Tuning a minibinder against a DUF2489 protein

The target is a DUF2489 domain-containing protein from Pseudomonadota, possibly just one domain of it. Its site is a largely hydrophobic surface spread over several helices, with charged residues alongside.

Target sequence: MISDWTALTALVVSFIAYLEAKKMNKTGEAVQALCSVIDASEKTQTYLQRRAEGAGRDRETEYELAQEWSRAAFIISRINKDLSVRLDQKSQFWRNPETWDAGKGKKVDISLESVKQDAKRLMDSYA

Starting binder, 67 residues: NEEEEYKEMFKEIKKGLKAILEEAKKSGDERIDKLLEKIDKIDDDATDDDVEDLFIVMAELIVIMTP

In silico complex, binder last:
């Protein structure tokens, strides 16, 4: 249900406010990282919603999504490397969604399997 | 009593995130089960480690919920 995402984003905003209220130097990195991930996620969902509503494919936007996920991966890498890898895989997907689905031979962790499943749903919408 | 207010804020955020995870658990995704295990180990004391752990759970859920 779309309300699950709305509830999550409201919690993210609340958590950012909490982090800023406690204000120490390390909270700046956490806030920056969380903002970058939610921004990348919201832009991705917005694009997919527009595609589901009939908008044509926009490669410029898809490259911008790849850049946003890569930026998020870079920021997160100082905090959690496993999460950074999963974010970078989102970036790789948006650079080349068609070849990502065809890349069955790549042995990857659990997060890559999830990305392949998401890409399959996206390919249905491209059809 | 600002310290108590901050701990209450943390507790409410954790409670809300756990509720979202419980709903998401219905999908059968094992990654959600792992996040629920992690959030259950986060104390309401809101130590720096607790705050970092809550951040990680939240960020991972965002990634899982993004297509």
């Amino acid at each position: 249900m779309i309300s699950d995402w709305t509830a999550l984003t409201a919690l993210v905003v609340s958590f950012i406010a909490y982090l800023e209220a406690k204000k120490m130097n390390k909270t700046g990195e956490a806030v920056q990282a969380l903002c970058s991930v939610i921004d990348a996620s919201e832009k991705t969902q917005t694009y997919l919603q527009r595609r589901a509503e009939g908008a044509g494919r926009d490669r410029e936007t898809e490259y911008e999504l790849a850049q946003e996920w890569s930026r998020a991966a870079f920021i997160i890498s100082r905090i959690n490397k496993d999460l950074s890898v999963r974010l970078d895989q989102k970036s790789q997907f948006w650079r080349n969604p068609e070849t990502w689905d065809a890349g069955k031979g790549k042995k990857v962790d659990i997060s890559l399997e999830s990305v392949k499943q998401d890409a399959k749903r996206l390919m249905d919408s491209y059809a | 009593n600002e310290e108590e207010e901050y701990k209450e804020m943390f507790k409410e955020i954790k409670k809300g995130l756990k509720a979202i995870l419980e709903e998401a658990k219905k999908s059968g995704d094992e990654r959600i089960d792992k996040l629920l295990e992690k959030i259950d180990k986060i104390d309401d004391d809101a130590t720096d480690d607790d705050v970092e752990d809550l951040f990680i759970v939240m960020a991972e859920l965002i990634v899982i919920m993004t297509p």

The binder's first helix lies against target L11, F15 and Y18, while its third runs from F15 past L34 and I38 toward L83 and R86. Every structure and outcome here is computed, not measured in a laboratory. Mutations are always in the binder, and each variant is built on the best design so far, which changes only when a variant beats it.

1. How does D48Q/F55L/M58I bind compared with the starting design? D48 has no steady contact, F55 nestles among target F15, A30, A33, L34, I76 and I79, and M58 meets target L11, V12, F15 and L34. Prediction: About equally well. L55 and I58 reach fewer residues, while Q48 finds target M24 and the N25 backbone, which may compensate.

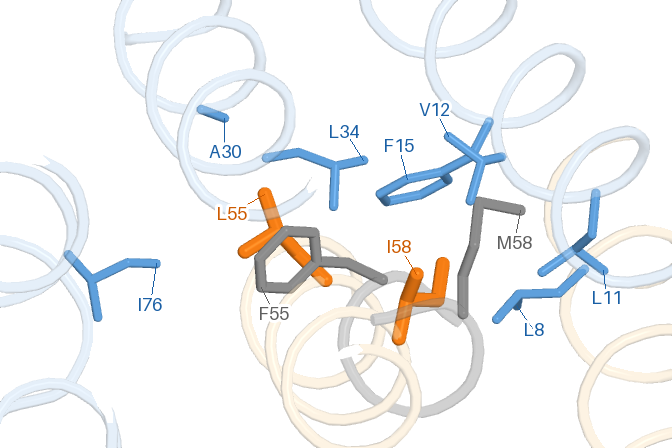
F55L and M58I near target L11, F15 and L34, with old side chains gray, new ones orange and target residues blue. Here and below, any dashes link polar atoms that lie close in one sampled model; a bond that most other predictions lack is treated as absent in the text.

2. Does F10L/L54D/P67A damage the interface? F10 rests on target Y18 and L54 on target F15, while P67 touches target L48 and hydrogen-bonds to K90 through its backbone. Prediction: Yes, binding likely suffers greatly. No reliable bound arrangement emerges. A carboxylate against the F15 ring is a plausible cause, though not an isolated one.

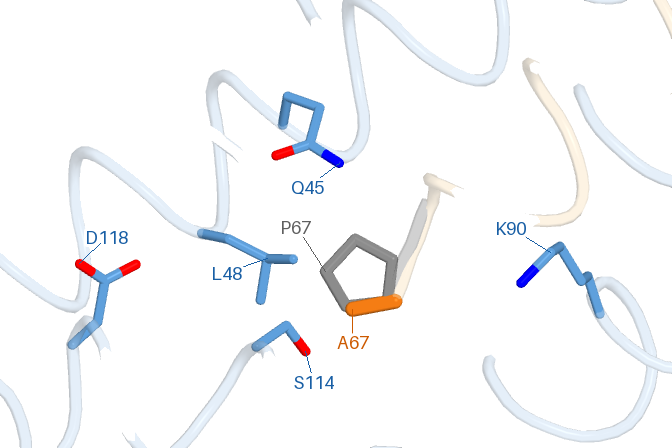
P67A near target L48 and K90.

3. Would F10Y/F55E/P67K help or hurt? All three replace nonpolar residues, lying respectively against target Y18, the hollow around F15 and L34, and L48. Prediction: Hurt, badly. Y10 keeps target Y18, but K67 only grazes L48 and K90, and E55 sits against F15, A30 and L34. Burying that charge is probably costly, and losing the proline may also matter.

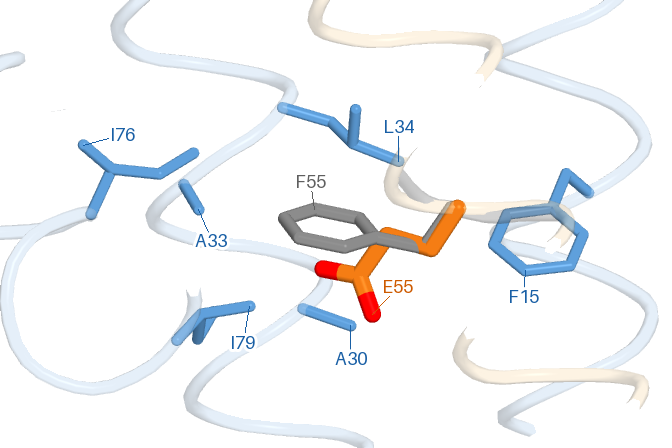
F55E among target F15, A30 and L34.

4. How does A24L/E60D compare? A24 has no steady partner, and E60 touches target L83 and forms a salt bridge with R86. Prediction: It binds more tightly, and becomes the best design so far. D60 keeps both contacts. L24 reaches target L112, as do binder D29 and I32, and binder R31 hydrogen-bonds to the target's I110 backbone. Engaging this loop may help, but neither mutation is tested alone.

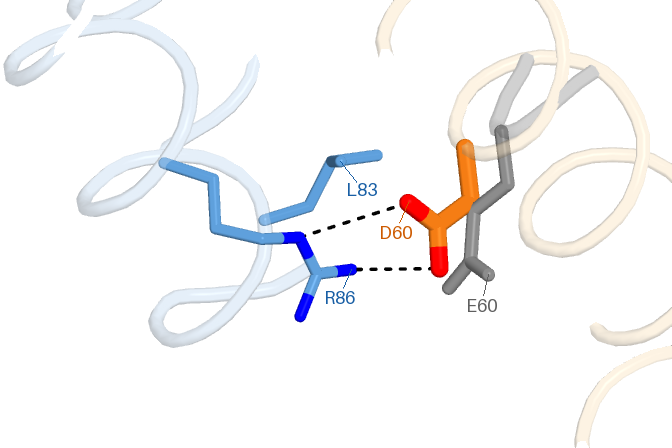
E60D beside target L83 and R86.

5. Does L24V/I56T/D60F harm the interface? L24 touches target L112, I56 touches target N80, and D60 pairs with target R86. Prediction: Yes, binding likely suffers. V24 shifts to target D4, T56 loses steady contact, and the new loop contacts vanish. F60 touches target L83 and L122 but cannot form the salt bridge, a plausible part of the cost.

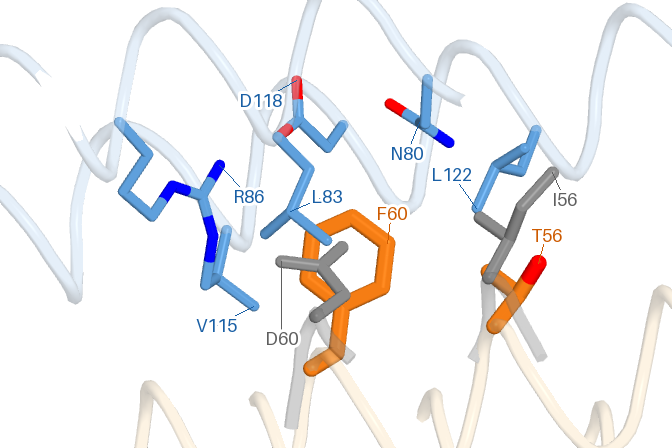
D60F and I56T near target N80, L83 and R86.

6. Would D29K/E52K/I64L help or hurt? D29 and I64 both contact target L112, I64 also through a backbone hydrogen bond, and E52 grazes target I79. Prediction: Neither, really. K52 still grazes I79, K29 has no steady partner, and L64 just brushes target R86. Several loop contacts disappear at no evident cost, suggesting they are dispensable.

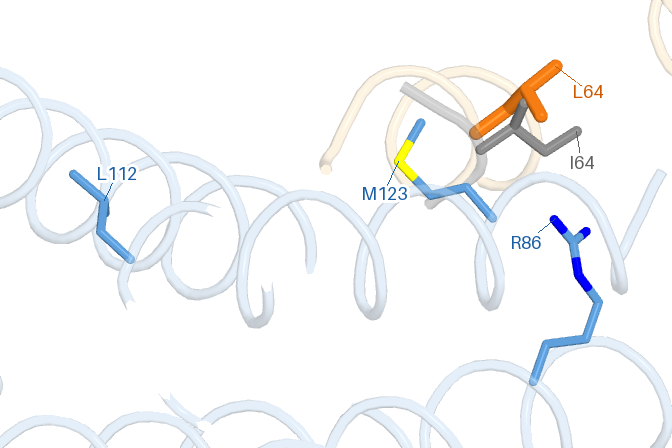
I64L near target R86 and L112.

7. How does E2R/S27Q/A59V bind relative to the best design so far? E2 has no steady contact, S27 touches target L112, and A59 scarcely reaches target L34, V37 and L83. Prediction: More tightly, so all three mutations carry forward. V59 packs against target V37, I76 and L83, while R2 and Q27 make no lasting contact. Filling that hydrophobic gap is the likeliest explanation, though it is not isolated.

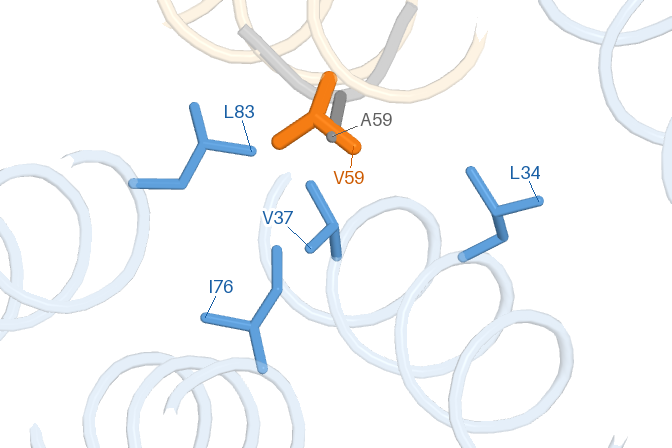
A59V among target V37, I76 and L83.

8. Does M9Q/G16E/F55T damage the interface? M9 lies on target Y18, G16 is barely within reach of target L11, and F55 fills its broad hollow. Prediction: No, binding likely holds. Q9 keeps Y18, E16 touches L11, and T55 meets only target A30 and L34. A small, uncharged side chain apparently suffices at 55.

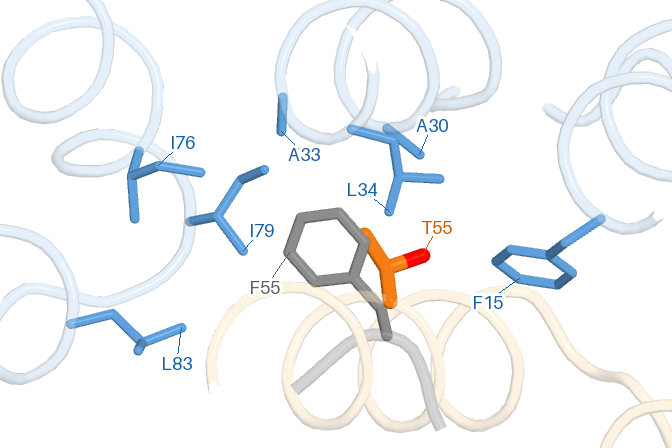
F55T near target F15, A30 and L34.

9. Would Y6M/M9K/V63N help or hurt? Y6 touches target A21 and K22 and hydrogen-bonds to the A21 backbone, M9 touches target Y18, and V63 grazes target L87 and K90. Prediction: Neither. M6 trades the hydrogen bond for contact with Y18, K9 stays on Y18, and N63 hydrogen-bonds to K90. These positions seem forgiving.

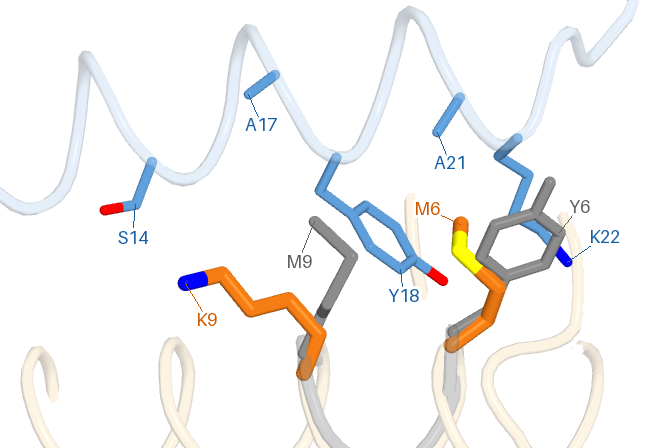
Y6M and M9K near target Y18, A21 and K22.

10. How does Y6L/V63A compare? Again, Y6 hydrogen-bonds to target A21, and V63 only skims target L87 and K90. Prediction: It binds much the same. L6 lies on target Y18 and A21, and A63 bonds to K90 through its backbone. Nonpolar packing seems an adequate substitute for the tyrosine's hydrogen bond.

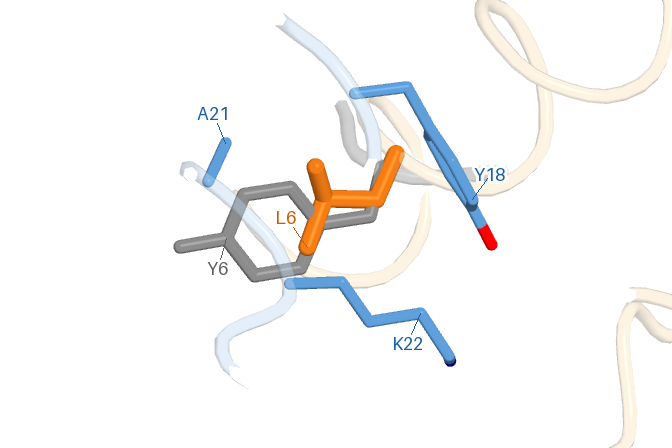
Y6L near target Y18, A21 and K22.

11. Does G16N/L54M weaken the interface? G16 hardly touches target L11, and L54 leans on target F15. Prediction: No, binding likely holds. N16 reaches L11 and M54 keeps F15, presumably because flexible methionine covers the ring much as leucine does.

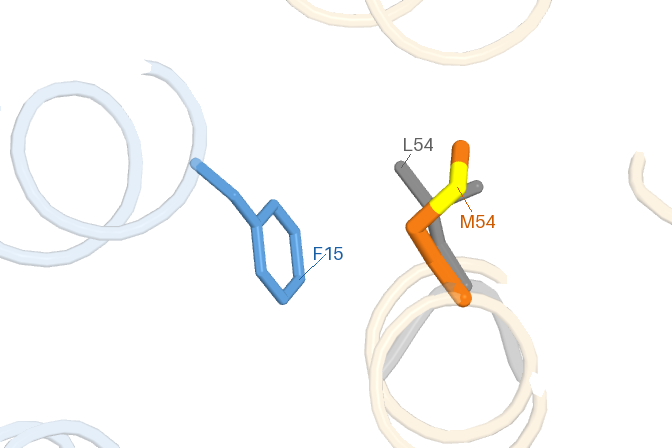
L54M beside target F15.

12. Would L17M/I62F help or hurt? L17 touches target L11, and I62 sits among target W5, L8, V37 and I38. Prediction: Hurt, severely. M17 adds target L8 and F62 adds V12 and S41, but binder M65 loses target D4. The ring may be too bulky for this pocket, so more contacts need not mean a better fit.

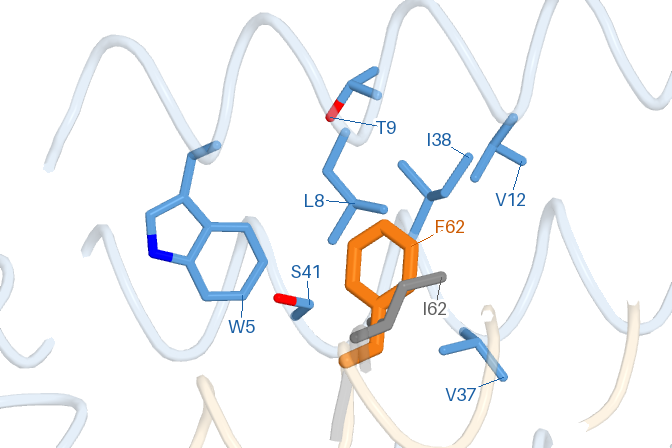
I62F among target W5, L8, V37 and I38.

13. How does E23D/V51I/E52K compare? E23 grazes target D4, V51 touches target F15, Y18 and M24, and E52 skims target I79 and N80. Prediction: It binds about as well. I51 adds target K22, D23 brings its negative charge close to that of D4, and K52 remains marginal. Small gains and losses may cancel.

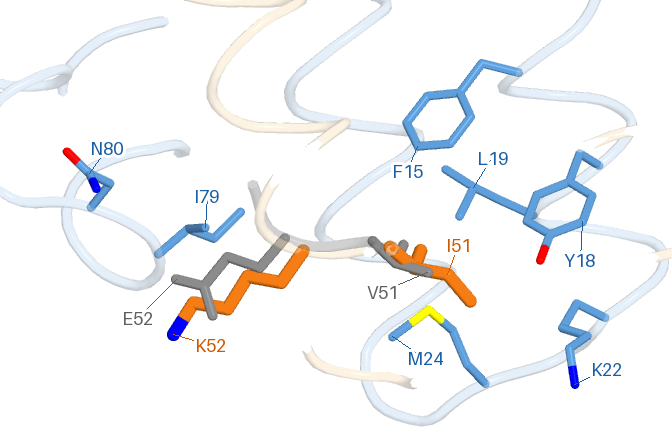
V51I and E52K near target F15, Y18, M24 and I79.

14. Does Y6L/E52M/V63A damage the interface? Y6 holds target A21 and K22, while E52 and V63 only brush the target, near I79 and K90 respectively. Prediction: No, binding likely benefits, and this becomes the best design so far. L6 and A63 behave as in variant 10, which changed little, so E52M makes the difference in this background. M52 settles on target M24 and K26, probably supplying nonpolar contact that the charged residues did not.

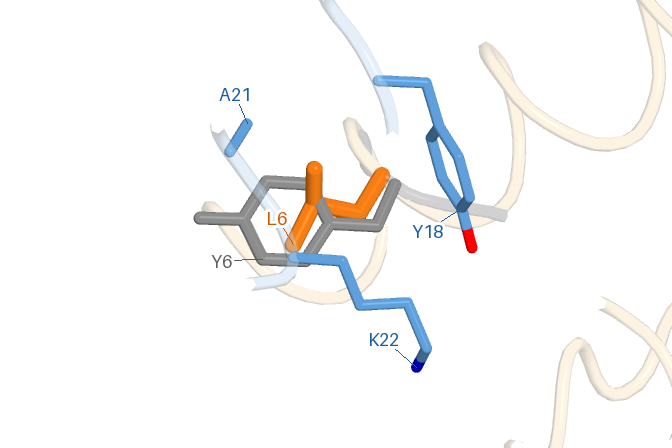
Y6L beside target Y18, A21 and K22.

15. Would I13L/F55A/D60E help or hurt? I13 touches target S14, F15 and Y18, F55 occupies its hollow, and D60 pairs with target R86. Prediction: Neither, really. L13 keeps its partners and E60 the salt bridge. A55 touches only target F15, again suggesting that the large ring is optional.

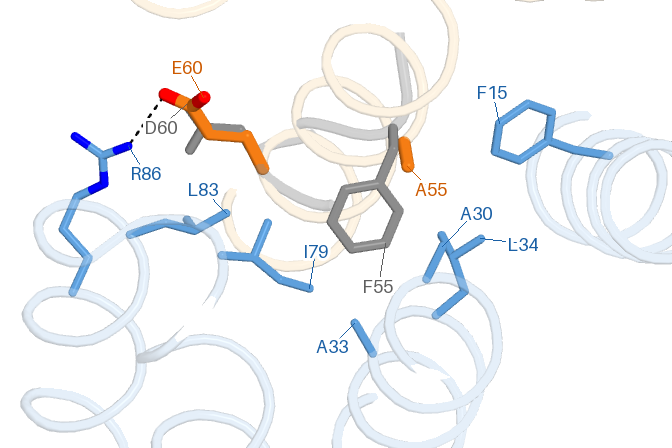
F55A and D60E near target F15, L34 and R86.

16. How does L54I/F55Y/I64L compare? L54 and F55 share target F15, and I64 touches target I110. Prediction: It binds more weakly. I54 keeps F15, and L64 moves to target S111 and L112. Y55 hydrogen-bonds to the target backbone at A30 and L34, but binder M58 loses L34. The hydroxyl may disturb a nonpolar hollow, although the branched I54 could also be responsible.

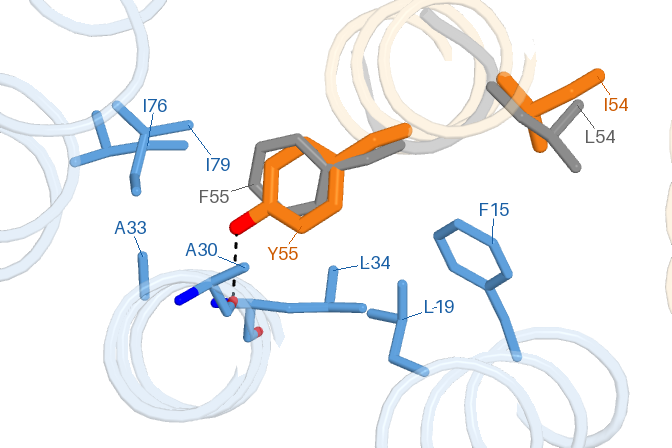
F55Y and L54I near target F15, A30 and L34.

17. Does M58L/I62W harm the interface? M58 covers target L11, V12, F15 and L34, and I62 fills the pocket by target W5 and I38. Prediction: Yes, binding likely suffers. L58 loses L11, while W62 adds target V12 and a hydrogen bond to S41. As with phenylalanine, crowding at 62 is a reasonable suspicion.

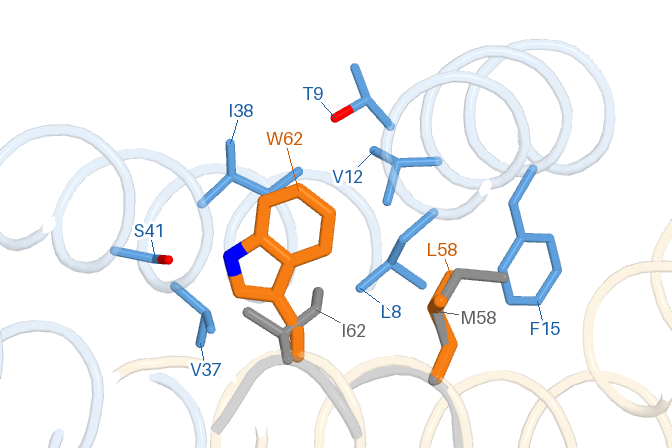
I62W and M58L near target V12, F15, I38 and S41.

The best design overall is variant 14, carrying E2R/Y6L/A24L/S27Q/E52M/A59V/E60D/V63A. It is predicted to bind far better than the start, with a confidently modelled interface.

Final sequence: NREEELKEMFKEIKKGLKAILEELKKQGDERIDKLLEKIDKIDDDATDDDVMDLFIVMVDLIAIMTP

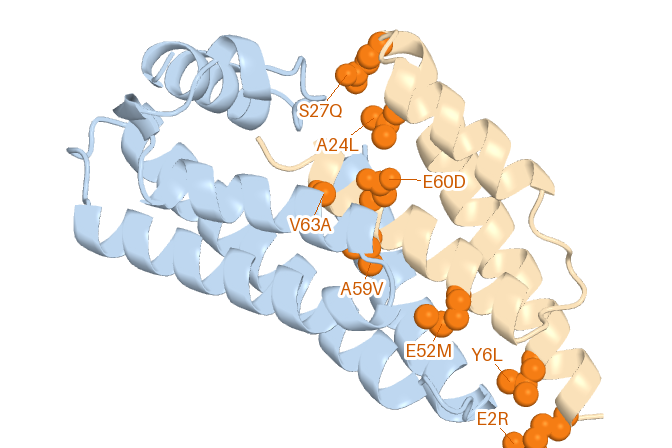
The final complex, with the target pale blue, the binder pale orange and side chains that differ from the start as orange spheres.

What does this target want? The predictions favor a broad hydrophobic face, with binder F10, I13, L17 and I20 along the target's first helix and V51, L54 and M58 around target F15. They favor methionine at binder position 52 against target M24, valine at 59 beside target V37 and I76, isoleucine at 62, and an acidic residue at 60 facing target R86. Binder positions 6, 9, 16 and 63 tolerate variety, and 55 accepts phenylalanine or smaller uncharged residues. They disfavor acids at 54 or 55, tyrosine at 55, aromatic rings at 60 or 62, and replacing P67, although each of these was tested only alongside other mutations.